Nanobody design against a Geminicoccus nucleotidyltransferase family protein

Target sequence: MHPFIEAKLPEIKGLCRRYGVARLELFGSGARDDFDPGRSDVDLLVEFGISPAGMALTERHFGLLSELEACLGCRVDLIARRAIRNRRFLPAIQADLHCLHEAPGHNKLLTPDG

Starting nanobody, numbered sequentially along the chain: QVQLVESGGGSVQAGGSLRLSCAASGNTDELVQMGWFRQGPGKEREGVASIITFRGNTYYTDSVKGRFTISQDNAKNTIYLQMNSLKPEDTAMYFCAGGLATFRDFGPEYLYNYWGRGTQVTVSS

The predicted pose of the binder on its target:
Amino acid sequence: MHPFIEAKLPEIKGLCRRYGVARLELFGSGARDDFDPGRSDVDLLVEFGISPAGMALTERHFGLLSELEACLGCRVDLIARRAIRNRRFLPAIQADLHCLHEAPGHNKLLTPDG
Amino acid sequence: QVQLVESGGGSVQAGGSLRLSCAASGNTDELVQMGWFRQGPGKEREGVASIITFRGNTYYTDSVKGRFTISQDNAKNTIYLQMNSLKPEDTAMYFCAGGLATFRDFGPEYLYNYWGRGTQVTVSS
Repeated sequence: MHPFIEAKLPEIKGLCRRYGVARLELFGSGARDDFDPGRSDVDLLVEFGISPAGMALTERHFGLLSELEACLGCRVDLIARRAIRNRRFLPAIQADLHCLHEAPGHNKLLTPDG
Repeated sequence: QVQLVESGGGSVQAGGSLRLSCAASGNTDELVQMGWFRQGPGKEREGVASIITFRGNTYYTDSVKGRFTISQDNAKNTIYLQMNSLKPEDTAMYFCAGGLATFRDFGPEYLYNYWGRGTQVTVSS
């Protein structure tokens, strides 16, 4: 994960809590050494959890997108995990995935017992 | 589940105009970016124009800038493509697409969840 993005983690986590994000992951150049803050976009994969105060999915997507772009000062490509239809997409980016946020208890169901 | 239905295709002479429509139905809260793609004879499908449904931001491929206009009517869950000053190279099958991802331009086409059947546009010289 590029240090530029790492420096913004506390603010990113606050935004995730505000918009009910269950999991936010970084991929692409931001997860690698070739990220350039002046040129690169930040590629994010989002999984939304329970909607805060009944907020519509489009409102959550755009609210999160807007505040992430303001926080990072660069363009953000924001992809909902449920948007992915191509079964090869996730394996192709798996090596680059970096978790930025996971809601309390979300990972509890995925924790191995042994 | 979302269904996308295109209309407005047809044949026109070079210099003419056409207006394409794409009506969305079903669970349209899942459509955060919509757009038009086209595939000409023997070519790969390419992005033409896109719109971010909540913000209204639009993007165009360079070859259509100033000639094509994408717009939306959110009350009808419909997007439009006004195509003016048509050229023979605009001949293609035009597809409406929508999805749950926002990109700085068209984004990778495989991240558009929903696709229409397409409508043919033919521009004769």

All structures here are computer models, and the binding effects are predicted from them rather than measured.

Trial 1. The replacement is V to H at position 32, in CDR1, where the valine packs against the target's T58, H61 and F62. The variant underperforms the starting design in silico and is dropped. It yields no reliable bound model, perhaps because histidine is too large and polar for this spot.

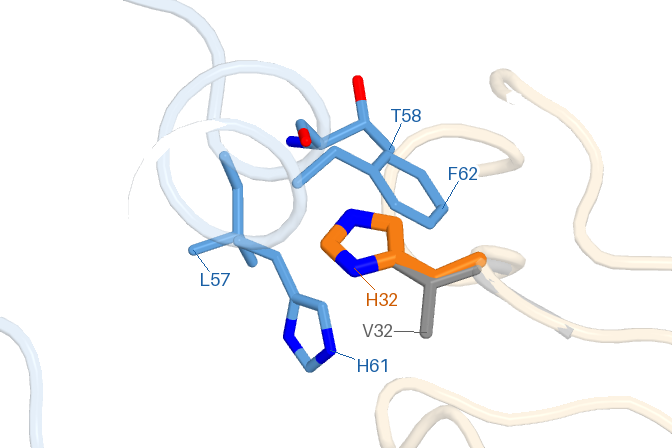
V to H at position 32, overlaid on the earlier pose near L57, T58, H61 and F62, with the old side chain gray, the new one orange and target residues blue. These views use one predicted model apiece and draw its polar contacts as dashes; only those that persist from model to model count as bonds in the text.

Trial 2. In CDR3, Y110 rests on the target's N86 and F89, and the replacement is Y to E. Predicted affinity is far higher, making this the running best. E110 touches only N86, while the binder's T102 gains packing on H61 and its D29 loses a hydrogen bond to T58. Glutamate may suit the target's nearby arginines, but no salt bridge appears to explain the gain.

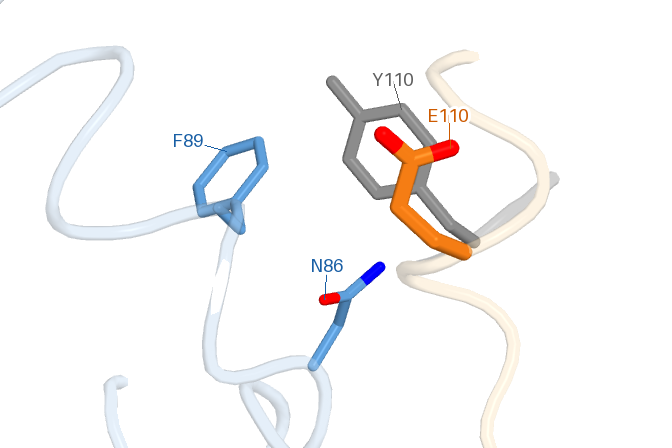
Y to E at position 110, with target N86 and F89.

Trial 3. This pairs F to S at position 54 (CDR2) with F to Y at position 103 (CDR3). F54 lies against the target's F62, and F103 against D77 and I79. The pair ranks far lower than the running best. The binder cannot be placed with confidence, and either change could be responsible.

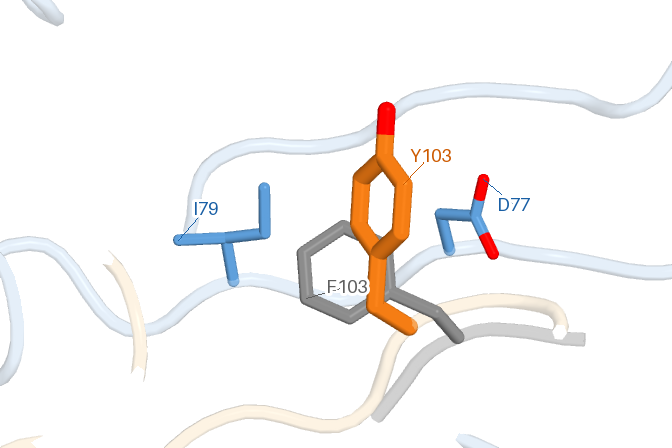
F to Y at position 103, with target D77 and I79.

Trial 4. The replacements are R to Y at position 55 (CDR2) and N to L at position 113 (CDR3). R55 packs on the target's F62 and L65 and forms a salt bridge with E69, while N113 touches A83 and hydrogen-bonds to its backbone. Together they are predicted to be damaging. Y55 packs on F62 and bonds to its backbone but leaves L65 and E69, and L113 moves from A83 to R85. Either loss could matter.

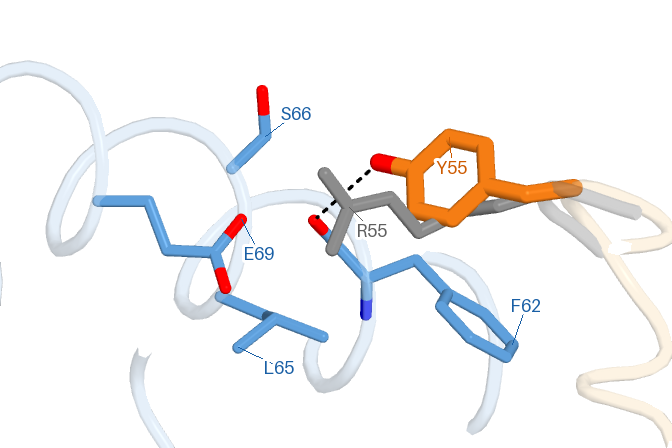
R to Y at position 55, with target F62, L65, S66 and E69.

Trial 5. Next, V to A at position 32 accompanies N to L at position 113. In the running best, V32 contacts the target's H61 and F62, and N113 contacts A83. The variant is expected to be a much weaker binder. No dependable pose emerges, and this trial alone cannot separate the two effects.

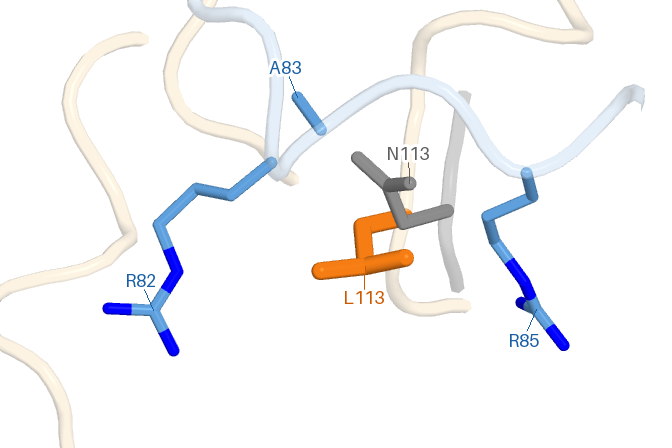
N to L at position 113, with target R82, A83 and R85.

Trial 6. V to A at position 32 is tested alone, shortening the side chain that meets the target's H61 and F62. It ranks far lower, again without a credible complex. This replacement is therefore enough to account for trial 5. With histidine also disfavored, the site seems to need valine's size and nonpolar character.

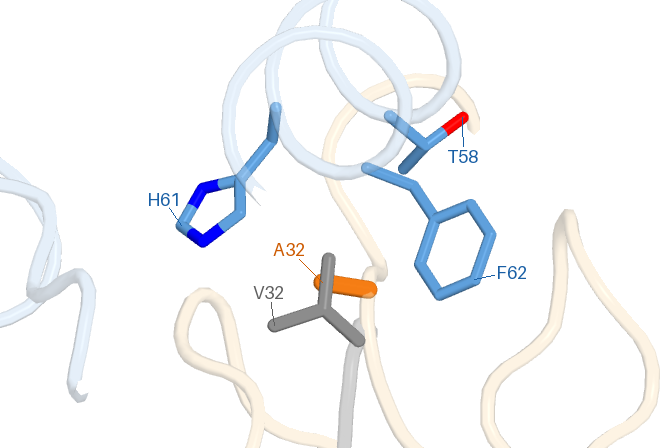
V to A at position 32, with target T58, H61 and F62.

Trial 7. R to Y at position 55 now comes alone, replacing the arginine that reaches the target's F62, L65 and E69. Predicted affinity is lower. Y55 again engages only F62, and the binder's R104 switches its salt bridge from D41 to E69. Tyrosine may cover too little of this target helix to repay the lost contacts.

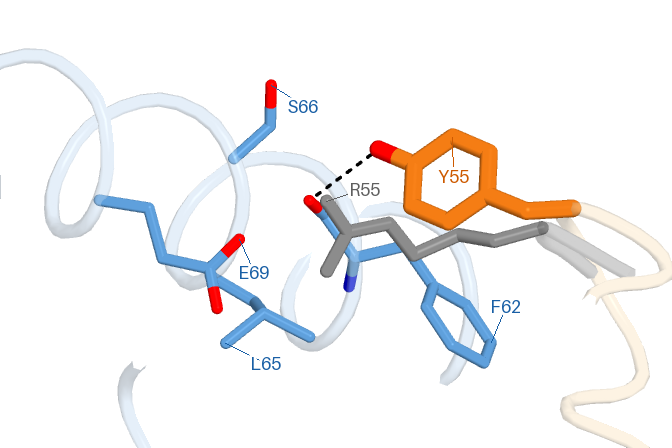
R to Y at position 55, with target F62, L65, S66 and E69.

Trial 8. The replacement is N to Y at position 113, where asparagine hydrogen-bonds to the backbone of the target's A83. It underperforms the running best in silico. Y113 packs on R85 and bonds to it through its own backbone, while the binder's L111 loses contact with I84. Giving up A83 plausibly costs more than R85 returns.

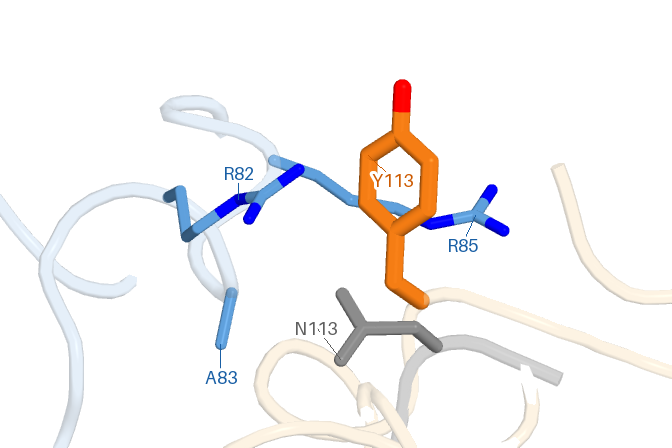
N to Y at position 113, with target R82, A83 and R85.

Trial 9. L to H at position 31 (CDR1) is combined with R to E at position 104 (CDR3). L31 only grazes the target's T58, whereas R104 forms a salt bridge with D41, packs on R75 and bonds to D77 through its backbone. The combination ranks lower. H31 remains peripheral, and E104 keeps the D77 bond and pairs with R75 but sits close to the negative D41. That repulsion is a possible cause, though neither replacement is isolated.

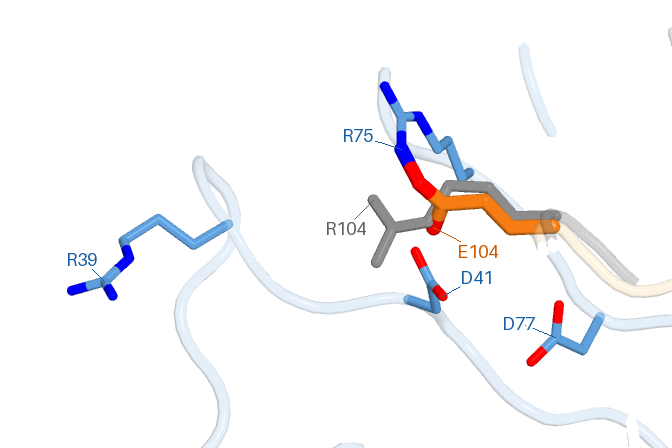
R to E at position 104, with target R39, D41, R75 and D77.

Trial 10. N to L at position 113 is tried by itself, removing the amide that bonds to the target's A83. The result is expected to be a weaker binder. Like tyrosine, leucine shifts to R85, and the binder's D29 gains contacts with L57 and T58 while T102 loses packing on H61. In this background, leaving A83 again seems costly.

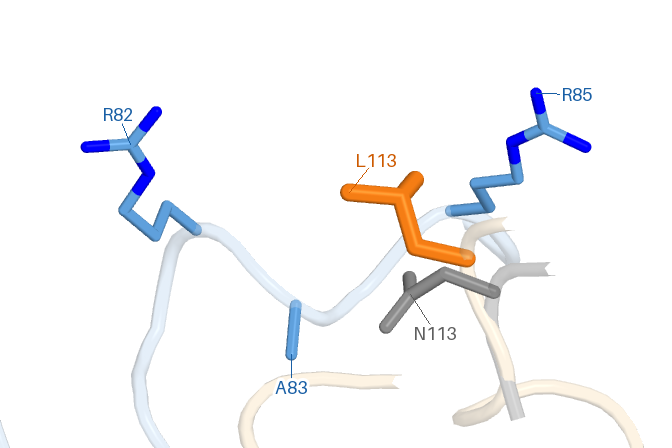
N to L at position 113, with target R82, A83 and R85.

Trial 11. F103 lies across the target's D77 and I79, and the replacement is F to I. This is predicted to be damaging. Isoleucine touches the same residues, but the binder's T102 and L111 lose packing on H61 and I84, respectively. A flat ring may seat CDR3 better than a branched side chain does.

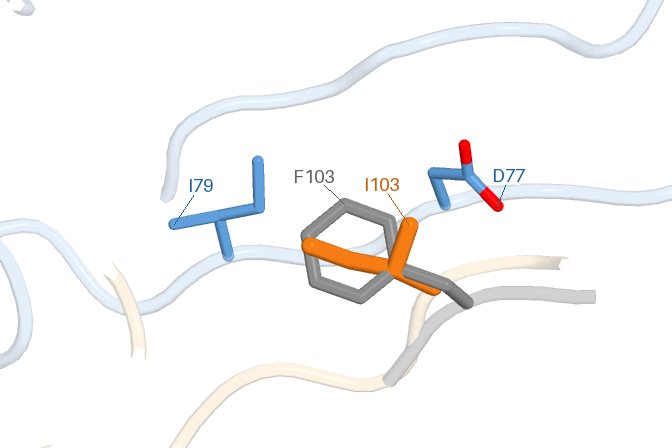
F to I at position 103, with target D77 and I79.

Trial 12. The replacement is T to I at position 102, in CDR3. The threonine hydrogen-bonds to the target's H61, packs on H61 and F62, and pairs backbone to backbone with L78. Predicted affinity is far lower, and the modelled binding position becomes uncertain. Isoleucine is bulkier and lacks the hydroxyl, so it probably both crowds the site and forfeits the bond to H61.

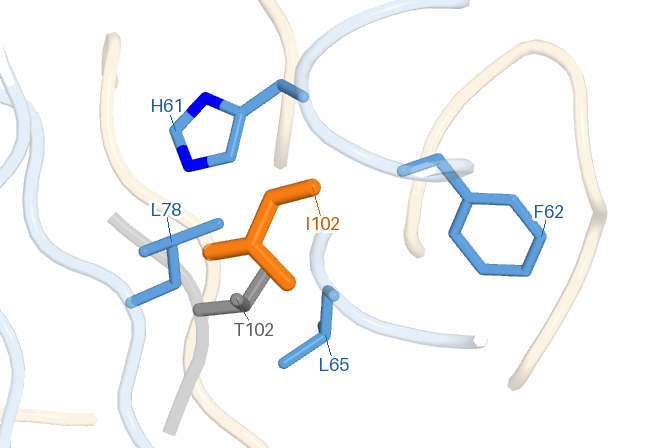
T to I at position 102, with target H61, F62, L65 and L78.

Trial 13. In CDR2, I52 contacts the target's F62, and the replacement is I to F. The variant outperforms the running best in silico and takes its place. F52 still packs on F62, plausibly with a better fit between aromatic rings. The binder's R55 trades L65 and E69 for a bond to the F62 backbone, and R104 swaps D41 for E69, so neither original salt bridge looks essential.

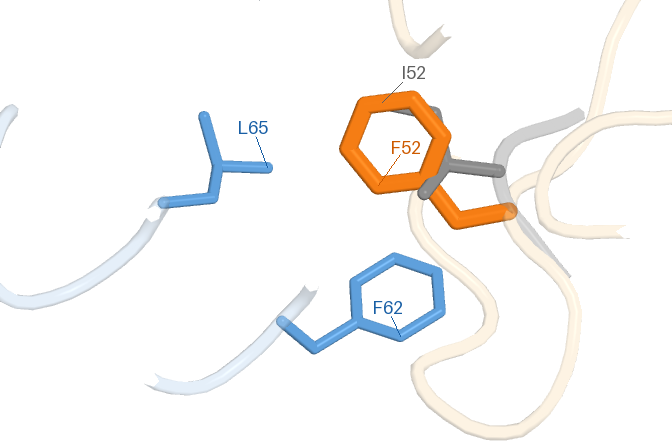
I to F at position 52, with target F62 and L65.

Trial 14. V to A at position 32 is applied to the design carrying F52, where the valine still touches the target's H61 and F62. It ranks far lower and gives no trustworthy pose. The larger residue at 52 apparently cannot make up for the missing valine packing.

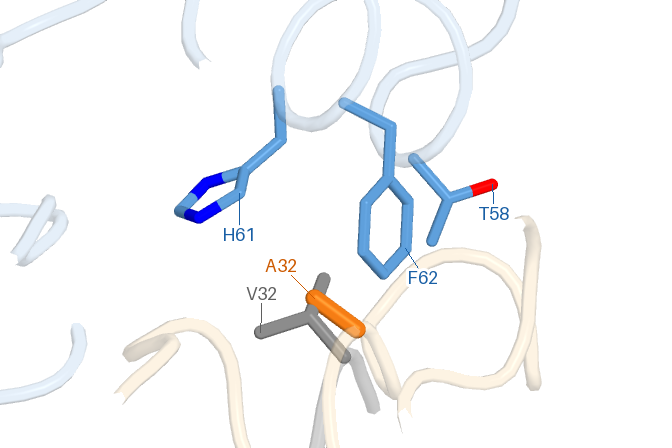
V to A at position 32, with target T58, H61 and F62.

Trial 15. F to G at position 54 comes with P to I at position 108, in CDR3. F54 now rests on the target's T58, and P108 makes no consistent contact. The pair is predicted to be advantageous and becomes the running best. G54 just brushes F62, and I108 has no steady partner. The binder's R55 regains L65 and E69, although F103 loses I79 and R104 nears the positive R75. Altered loop shape might help, but neither replacement can be credited alone.

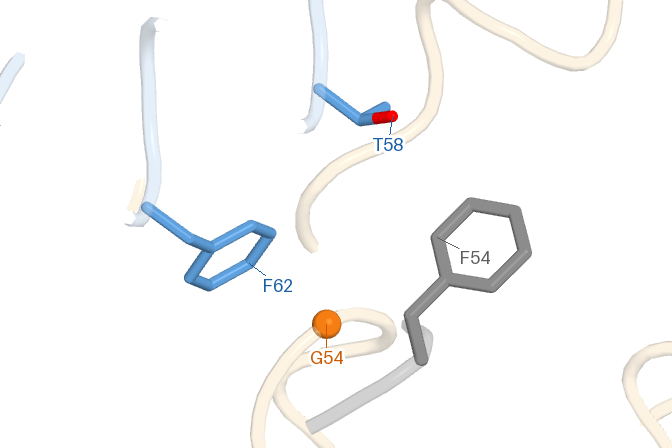
F to G at position 54, with target T58 and F62.

Trial 16. The replacements are R to W at position 55 and N to L at position 113. R55 packs on the target's F62 and L65, hydrogen-bonds to S66 and pairs with E69, while N113 bonds to A83. The variant ranks higher, and both replacements are kept. W55 spreads over F62, L65, S66 and E69, covering more helix than tyrosine did, and L113 now reaches R85 without leaving A83. Broader packing may explain the gain, but the individual contributions are unknown in this background.

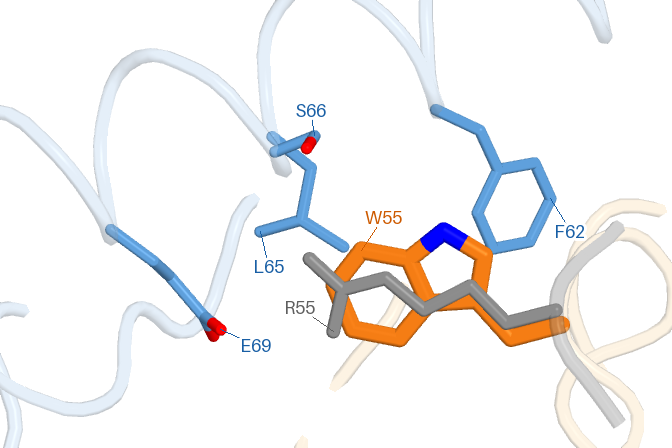
R to W at position 55, with target F62, L65, S66 and E69.

The design from trial 16 is the overall best, with a confidently modelled interface and far higher predicted affinity than the start. It carries F52, G54, W55, I108, E110 and L113.

Final sequence: QVQLVESGGGSVQAGGSLRLSCAASGNTDELVQMGWFRQGPGKEREGVASIFTGWGNTYYTDSVKGRFTISQDNAKNTIYLQMNSLKPEDTAMYFCAGGLATFRDFGIEELYLYWGRGTQVTVSS

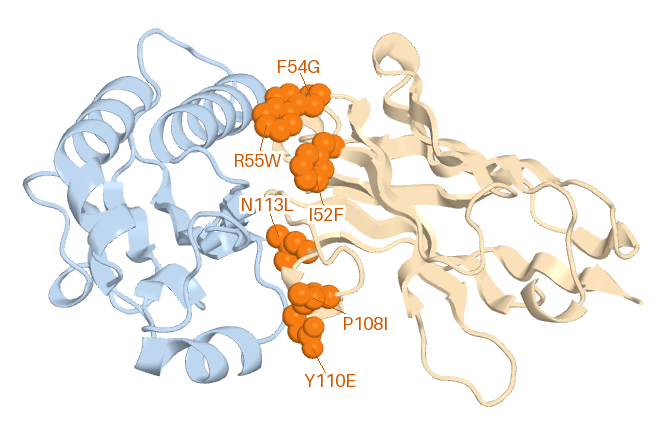
The final complex, with the target pale blue, the binder pale orange and side chains that differ from the start as orange spheres.

The predictions favor a binder that covers the target helix around H61 and F62, with a compact valine at 32, an aromatic ring at 52 and threonine at 102 to bond with H61. Tryptophan at 55 extends that coverage, though it was tested only alongside L113. CDR3 pairs its backbone with the target's L78 and A80 through T102 and L100, and prefers phenylalanine to isoleucine at 103. Glutamate in place of tyrosine at 110 gives the largest predicted gain in a single step, while position 54 can do without a ring, at least alongside F52 and I108.

The models argue against alanine or histidine at 32, isoleucine at 102, tyrosine at 55 and, less certainly, an acid at 104 beside the target's D41. At 113, they disfavor replacements that abandon the target's A83, and leucine appears in an improved design only when it touches both A83 and R85.